The target is a disease resistance protein from the lamiids, a group of flowering plants, or possibly one domain of it. Its site runs across a row of strands and neighboring loops, combining charged and polar side chains with leucines and prolines.

Target sequence: MQGDPMSMLEKLPNLQKLKLGTCSFVWKEMACHATGFPQLRSLSLSSLGNLEKWVIEDGAMPNLSHLEIYECLQLQMIPDGIKFLGSLKKMNIVHMPEEFCARVHVNDDGREGIDFHKVIHVYPLLPSPYDHP

The starting minibinder, 94 residues long: SIKELEKELFKYMPPQDKDRRERIKRYLKSDTKKGKEYLKVYLKHLKKEKEDIENGFKNYGSGKSAVQGEKNIGKMIEIIEKLLEEVEEEEEKQ

Here is the predicted structure of the unmutated complex.
Amino acid sequence: MQGDPMSMLEKLPNLQKLKLGTCSFVWKEMACHATGFPQLRSLSLSSLGNLEKWVIEDGAMPNLSHLEIYECLQLQMIPDGIKFLGSLKKMNIVHMPEEFCARVHVNDDGREGIDFHKVIHVYPLLPSPYDHP
Amino acid sequence: SIKELEKELFKYMPPQDKDRRERIKRYLKSDTKKGKEYLKVYLKHLKKEKEDIENGFKNYGSGKSAVQGEKNIGKMIEIIEKLLEEVEEEEEKQ
């Protein structure tokens, strides 16, 4: 598949559980468009080494309840569109850089969605040992 | 041995996991406590990934490697469990 595979996947009417795994997504940008993934309940982004930017439009994934981001080390920012995910109950942020994890604890100046309290489980990537001089 | 298990693990890891392979290598060489902690989290993630596949998550990738990916996950779980045991035994010798 050449382009962004999300445009096809997000139109699947009965997709409830999606995992984007280590061997699969080679693009630097991912977009979830309004009305996309209408029945998606659970999404996992696992070790997407090239992903740098993720955009979530208002109205995407209206029923998403569980989100996991695991070791996507080039992803620079949690998407602002997280605030649109009104059904989200649990978000796991595992082995992401501390800079990214700090952004999950965003200021509460009224930017809804980032302030959901249900469960945000954050396990930052530990500083790696080094053995260079 | 830890080094033999490390090499075996790397055979089953996806090629694009170069950073993860280097991280594991550095941990086990220089700081086995952090290496053990990292591997425990990675192991938990792999077990969840295997369960997700069995529980009907659609795995998007090449589409043609989902079965091979599941087999590799099983092997990695087995090897990491042995590796954690070896690291624990090495710590007890001190």
């Amino acid at each position: 598949m050449q382009g962004d595979p999300m445009s096809m996947l997000e139109k699947l009417p009965n997709l409830q559980k999606l995992k984007l795994g280590t061997c699969s997504f080679v693009w630097k940008e991912m977009a979830c468009h309004a009305t996309g993934f209408p029945q998606l309940r659970s999404l996992s982004l696992s070790s997407l080494g090239n992903l740098e930017k993720w955009v979530i439009e208002d109205g995407a994934m209206p029923n998403l309840s569980h989100l996991e981001i695991y070791e996507c080390l080039q992803l620079q920012m949690i998407p602002d569109g997280i605030k649109f995910l009104g059904s989200l109950k649990k978000m796991n942020i595992v082995h992401m850089p501390e800079e990214f994890c700090a952004r999950v604890h965003v200021n509460d100046d009224g930017r809804e969605g980032i302030d959901f309290h249900k469960v945000i489980h954050v396990y930052p990537l530990l500083p790696s040992p080094y053995d260079h001089p | 041995s830890i080094k033999e298990l490390e090499k075996e693990l790397f055979k089953y890891m996806p090629p694009q996991d170069k950073d993860r392979r280097e991280r594991i290598k550095r941990y086990l060489k220089s700081d086995t406590k952090k290496g053990k902690e990292y591997l425990k989290v990675y192991l938990k993630h792999l077990k969840k990934e295997k369960e997700d596949i069995e529980n009907g998550f659609k795995n998007y990738g090449s589409g043609k490697s989902a079965v091979q990916g599941e087999k590799n996950i099983g092997k990695m779980i087995e090897i990491i469990e042995k590796l954690l045991e070896e690291v624990e035994e090495e710590e007890e010798k001190q």

Every structure and binding effect described here comes from calculation, not measurement. Each step makes mutations in the binder and is compared with the template, the best design up to that point.

What follows from glutamine 16 to tyrosine, glutamate 37 to tyrosine and phenylalanine 57 to isoleucine?

Prediction: A large loss, with no reliable placement on the target. In the template, loop residue Gln16 touches target Thr22, helical Glu37 touches target Leu126, and loop residue Phe57 covers target Lys17, Leu18 and Ser42. These patches lie apart, and the damage cannot be traced to one.

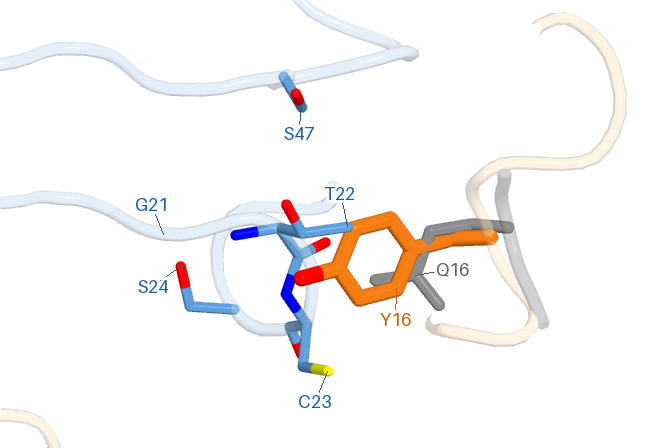
Glutamine 16 to tyrosine near target Thr22 and Cys23, with the old side chain gray, the new one orange and target residues blue. Here and below, any dashes link polar atoms that lie close in one sampled model; the discussion ignores those that don't recur across predictions.

How do tyrosine 27 to isoleucine, glutamate 37 to lysine and lysine 58 to arginine fare?

Prediction: They rank far lower. Tyr27, in the binder's second helix, hydrogen-bonds to the backbone of target Leu126 and rests on Ser128 and Pro129. Isoleucine cannot make that bond, which may matter, though the charge reversal at 37 or the change in strand residue 58 could also contribute. No dependable pose emerges.

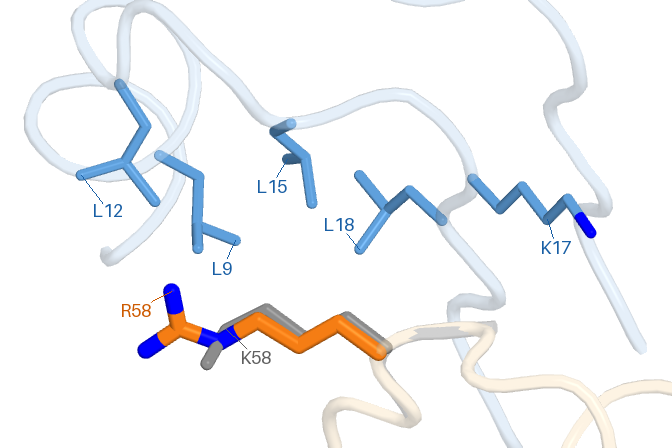
Lysine 58 to arginine beside target Leu15, Lys17 and Leu18.

What about glutamine 16 to aspartate with tyrosine 60 to valine?

Prediction: The calculation disfavors the pair and leaves its position uncertain. Binder Tyr60 pairs its backbone with target Lys19 and lays its ring on Leu9 and Leu18. Valine has less reach, while aspartate brings a charge near target Thr22; this step cannot separate their effects.

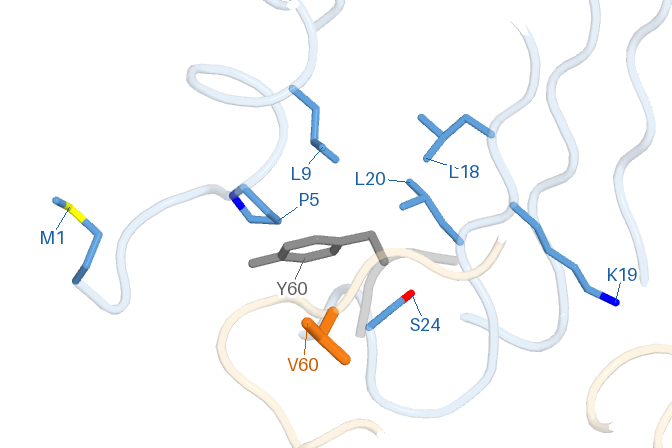
Tyrosine 60 to valine near target Leu9, Leu18 and Leu20.

Where do glutamate 37 to leucine and tyrosine 38 to histidine lead?

Prediction: The binder is much less likely to bind, by the model, and finds no convincing pose. Tyr38, in its third helix, hydrogen-bonds to target Glu71 while contacting His95 and Leu125. The shorter histidine may be unable to do both, and leucine removes the neighboring charge.

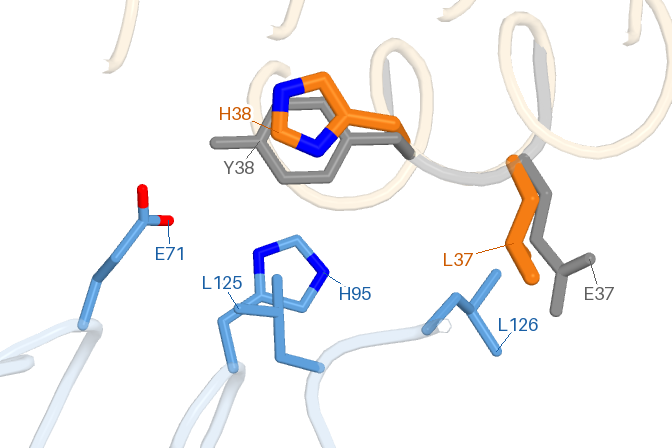
Tyrosine 38 to histidine and glutamate 37 to leucine, with target Glu71, His95, Leu125 and Leu126.

What comes of arginine 20 to lysine and phenylalanine 57 to valine?

Prediction: This design ranks higher and becomes the template. Binder Lys20 keeps arginine's hydrogen bond to target Ser47 and salt bridge to Glu71, and binder Arg23 now pairs with Glu71 too. However, Val57 retains only target Lys17, and the bonds from binder Lys48 to target Glu68 and binder Asn55 to target Lys17 disappear. The contacts do not clearly explain the gain.

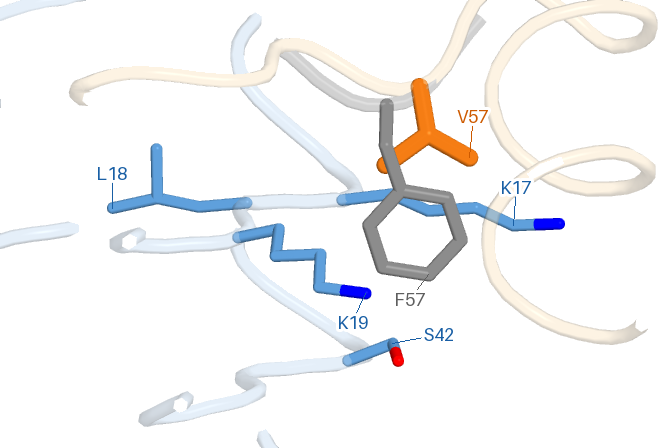
Phenylalanine 57 to valine beside target Lys17, Leu18 and Ser42.

What is the effect of glutamate 22 to asparagine, glutamate 49 to tyrosine and lysine 58 to leucine?

Prediction: They are predicted to destabilize the complex severely, leaving no trustworthy structure. Binder Glu22 has no lasting target contact, Lys58 touches target Leu15, and helical Glu49 forms a salt bridge with target Lys19. Tyrosine's bulk at 49 may fit poorly there, but it is not tested alone.

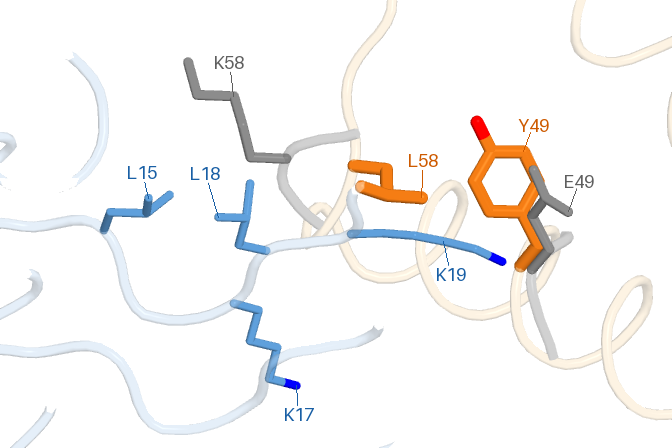
Glutamate 49 to tyrosine and lysine 58 to leucine, with target Leu15, Lys17 and Lys19.

How does the binder take aspartate 17 to glutamate, glutamate 22 to serine and arginine 26 to asparagine?

Prediction: A gain, and all three are carried forward. Binder Asp17 only grazes target Thr22, whereas Glu17, one carbon longer, rests against it and forms a hydrogen bond. That reach is a plausible cause, since binder Asn26 touches target Tyr130 as arginine did and Ser22 stays clear of the target.

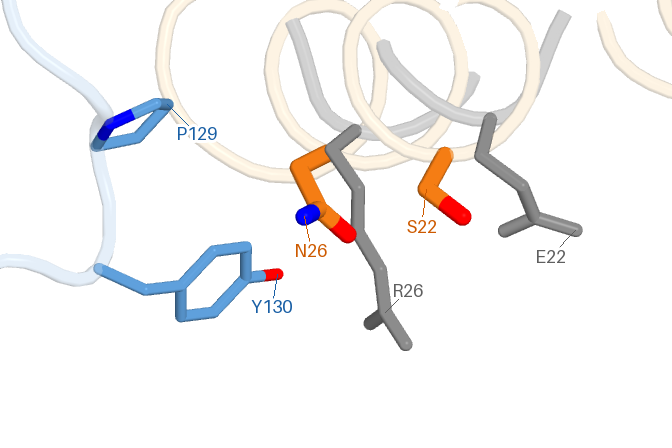
Arginine 26 to asparagine and glutamate 22 to serine, with target Pro129 and Tyr130.

What happens with tyrosine 27 to lysine, tyrosine 38 to phenylalanine and asparagine 59 to histidine?

Prediction: The calculation strongly disfavors them and cannot settle on a pose. Binder Asn59 merely brushes target Lys19 and Gly21, so the tyrosines are the likelier explanation. Phenylalanine lacks the hydroxyl that bonds to target Glu71, and lysine replaces the ring that reaches target Leu126 with a flexible chain.

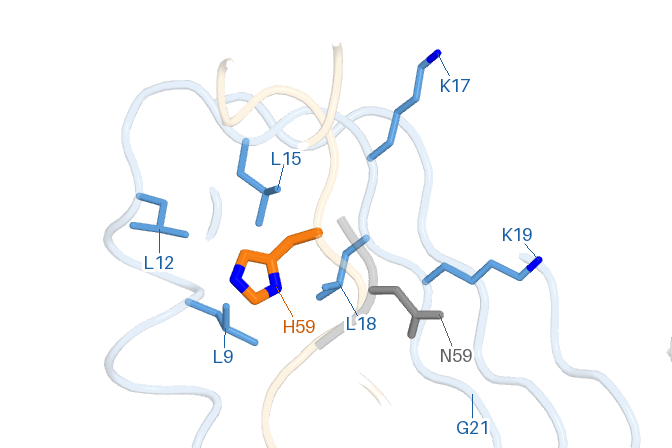
Asparagine 59 to histidine near target Lys19 and Gly21.

And tyrosine 27 to aspartate with tyrosine 60 to histidine?

Prediction: The pair ranks far below the template, without a credible placement. A short, negative aspartate is a poor stand-in for the tyrosine bonding to target Leu126's backbone. Histidine at 60 also puts a more polar ring beside target Leu9 and Leu20. Either could contribute.

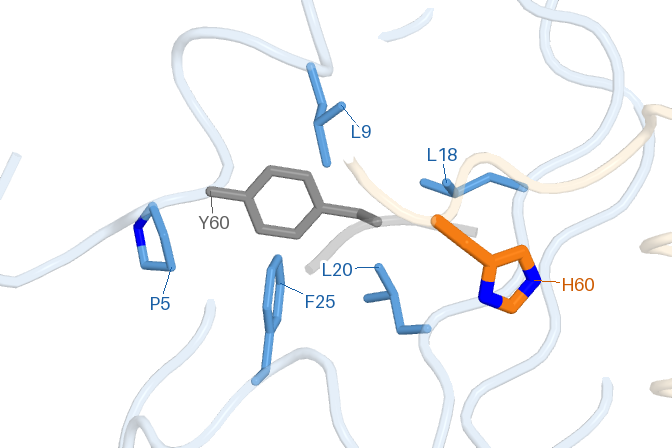
Tyrosine 60 to histidine among target Leu9, Leu18 and Leu20.

What do arginine 23 to glutamine and histidine 45 to valine do?

Prediction: They bring a large loss, and the binder's position becomes uncertain. Its Arg23 pairs with target Glu71 and leans on Leu125, while its His45 hydrogen-bonds to target Ser46 and lies against Tyr70. Glutamine lacks the charge and valine the polar ring, so both helices probably give up an anchor.

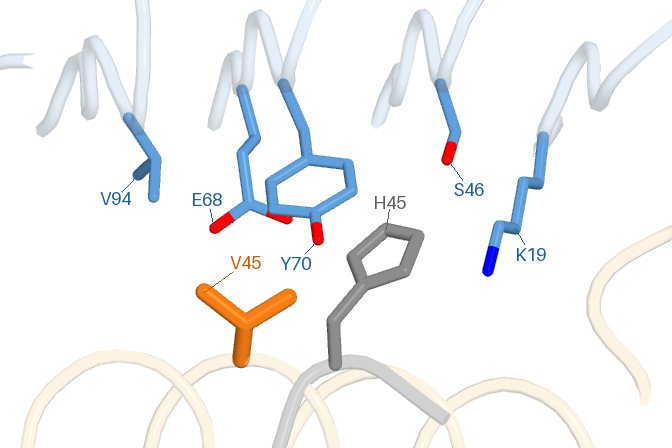
Histidine 45 to valine near target Ser46 and Tyr70.

How do glutamate 17 to aspartate and tyrosine 38 to aspartate compare with the template?

Prediction: Binding becomes far less likely, by the model, with no dependable pose. Position 17 reverts to the residue that scarcely reached target Thr22. The greater suspect is binder Asp38, which removes the ring lying on target His95 and Leu125 and brings a negative charge toward target Glu71.

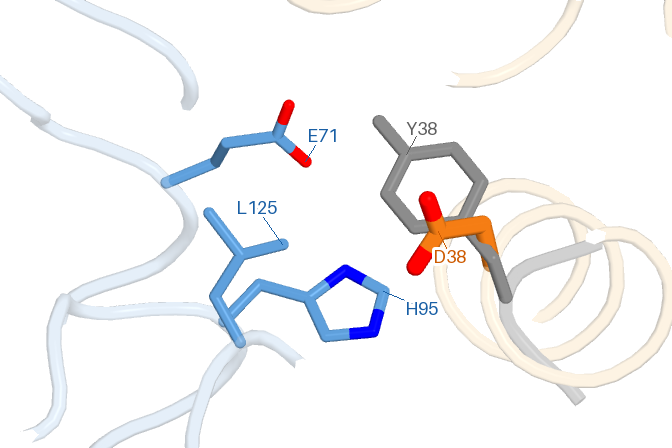
Tyrosine 38 to aspartate beside target Glu71, His95 and Leu125.

What results from glutamine 16 to methionine, lysine 34 to arginine and glutamate 37 to isoleucine?

Prediction: Together they are expected to destabilize the complex greatly, and no reliable arrangement appears. Binder Gln16 now only skims the target, Lys34 touches target Leu126, and Glu37 hydrogen-bonds to target Tyr123. Isoleucine cannot keep that bond, a possible but unisolated cause.

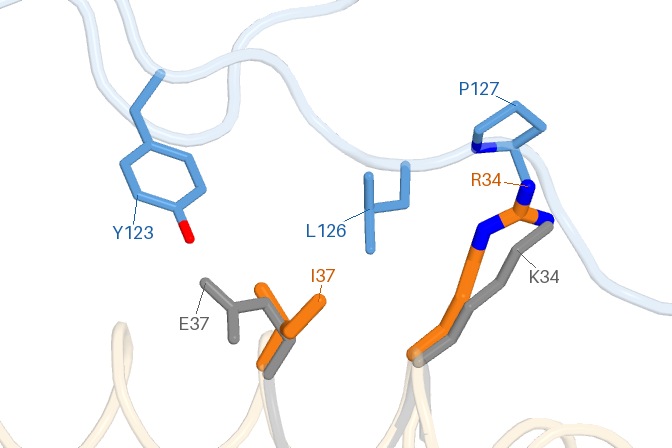
Lysine 34 to arginine and glutamate 37 to isoleucine, with target Tyr123, Leu126 and Pro127.

What about glutamate 49 to threonine and valine 57 to tryptophan?

Prediction: The calculation favors them, making this the template. Binder Thr49 trades the salt bridge with target Lys19 for a hydrogen bond, so a charge there seems dispensable. Where valine touched only target Lys17, the broad Trp57 also covers Leu18, Lys19 and Ser42, which may help. Binder Tyr60 shifts from target Leu20 to Leu18.

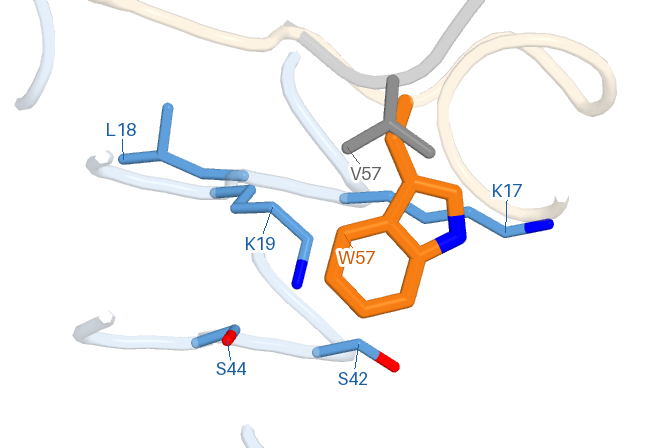
Valine 57 to tryptophan near target Lys17, Leu18, Lys19 and Ser42.

How do arginine 23 to glycine and aspartate 52 to tryptophan turn out?

Prediction: They rank much lower, with no well-defined pose. Glycine removes the side chain resting on target Leu125 and may loosen the binder's second helix. Tryptophan removes binder Asp52's salt bridge to target Lys19 and could crowd that spot.

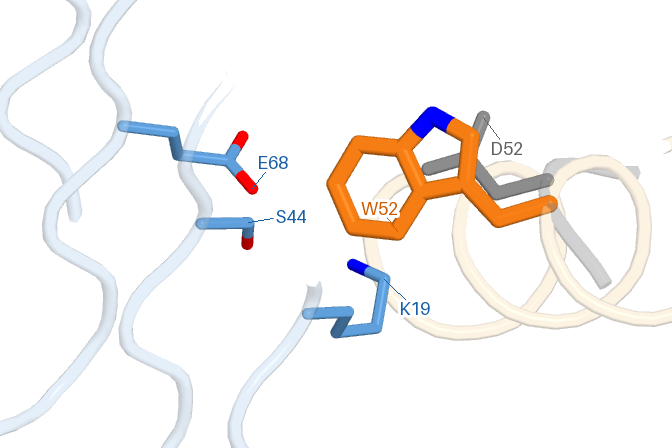
Aspartate 52 to tryptophan near target Lys19, Ser44 and Glu68.

What follows from serine 22 to glutamate, serine 30 to tyrosine and asparagine 59 to phenylalanine?

Prediction: These are predicted to stabilize the complex and enter the template. Binder Ser30 hardly reaches target Pro129, but Tyr30 lies against Pro129 and Tyr130. On the binder's strand, Phe59 turns a glancing contact into packing on target Lys19, while Lys58 gains target Leu18 and Tyr60 regains target Leu20. The restored Glu22 makes no lasting contact, so the added rings are the likelier contributors.

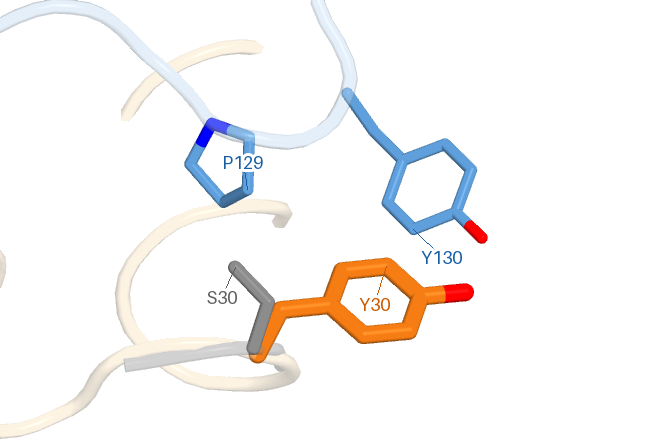
Serine 30 to tyrosine beside target Pro129 and Tyr130.

What do lysine 3 to glutamate and tyrosine 60 to valine bring?

Prediction: The ranking hardly moves, and the template stays. Binder position 3 is off the interface. Val60 loses target Leu9 but keeps Leu20, adds Ser24 and preserves the backbone bonds to Lys19 and Gly21; binder Tyr30 swaps target Tyr130 for His132. The ring at 60 thus seems optional here, so the earlier loss with valine may reflect Asp16 or the different template.

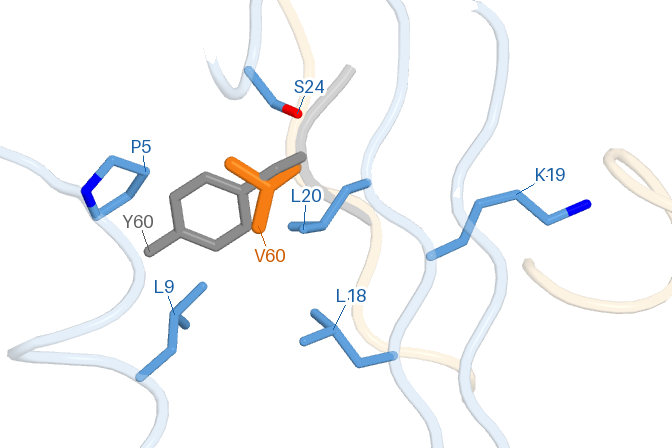
Tyrosine 60 to valine near target Leu9, Leu20 and Ser24.

What is the outcome of arginine 21 to alanine and leucine 28 to aspartate?

Prediction: A large loss, with no secure placement. Neither binder residue steadily touches the target, so contacts do not explain it. A charge in place of leucine may disturb the packing of the binder's own second helix.

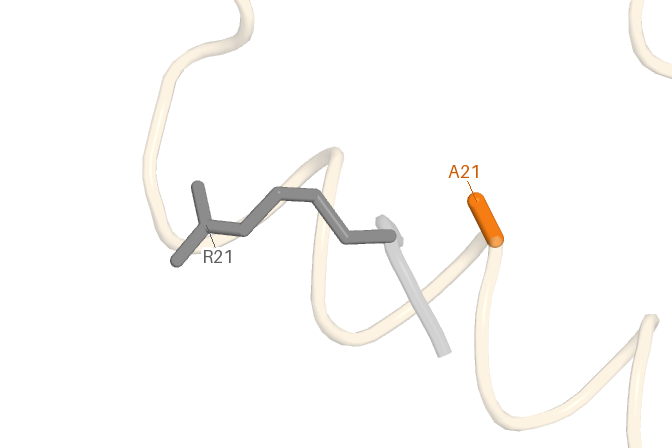
Arginine 21 to alanine, with no target residue near enough to draw.

How do aspartate 19 to tyrosine, lysine 34 to tyrosine and lysine 58 to leucine fare?

Prediction: They rank about level with the template, which is kept. Binder Tyr19 picks up target Leu73, and Lys20 regains its hydrogen bond to target Ser47. Binder Tyr34 rests on target Leu126 and Pro127 but loses lysine's bond to the Pro127 backbone. Leu58 keeps all of lysine's contacts, making it an unlikely cause of the earlier loss that included it.

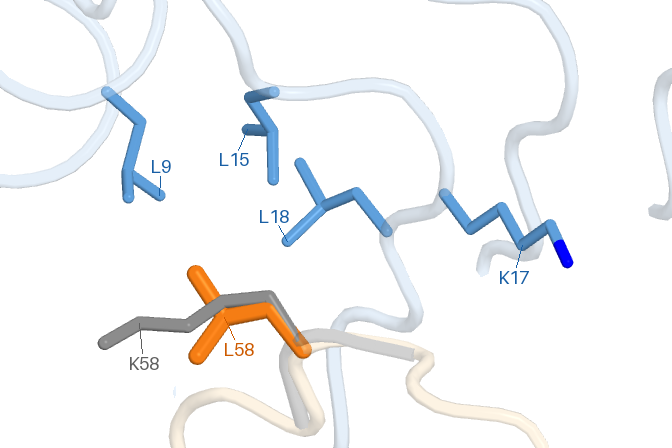
Lysine 58 to leucine beside target Leu15, Lys17 and Leu18.

The best design overall comes from step 15. It ranks far higher than the start and has a confidently predicted interface, carrying Glu17, Lys20, Asn26, Tyr30, Thr49, Trp57 and Phe59.

Its sequence: SIKELEKELFKYMPPQEKDKRERIKNYLKYDTKKGKEYLKVYLKHLKKTKEDIENGWKFYGSGKSAVQGEKNIGKMIEIIEKLLEEVEEEEEKQ

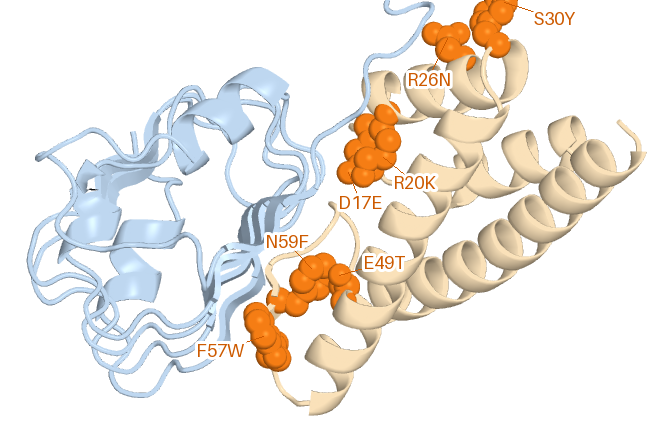
The whole final complex, with the target pale blue, the binder pale orange and side chains that differ from the start as orange spheres.

What does this target want from a binder? The predictions favor a strand at binder positions 58 to 60, pairing its backbone with target Lys17, Lys19 and Gly21. Leucine is tolerated at 58 and valine at 60, while tryptophan at 57 and phenylalanine at 59 accompany gains. Around target Lys19, they favor a small hydrogen-bonding residue at binder 49 and an acid at 52; binder Lys48 remains a like charge close by.

On the binder's helices, they favor keeping Tyr38 and Arg23 for target Glu71 and Leu125, His45 for target Ser46 and Tyr70, Glu37 for target Tyr123, and Tyr27 for target Leu126 and Pro129. A ring at binder 30 suits target Pro129 and Tyr130, and glutamate at 17 reaches target Thr22.

The predictions argue against replacing binder residues 23, 27, 37, 38 or 45, placing bulky rings at 49 or 52, and putting a charge at 28. Because mutations always come in groups, these preferences are inferences, firmest for positions 27, 37 and 38, where varied replacements all accompany large predicted losses.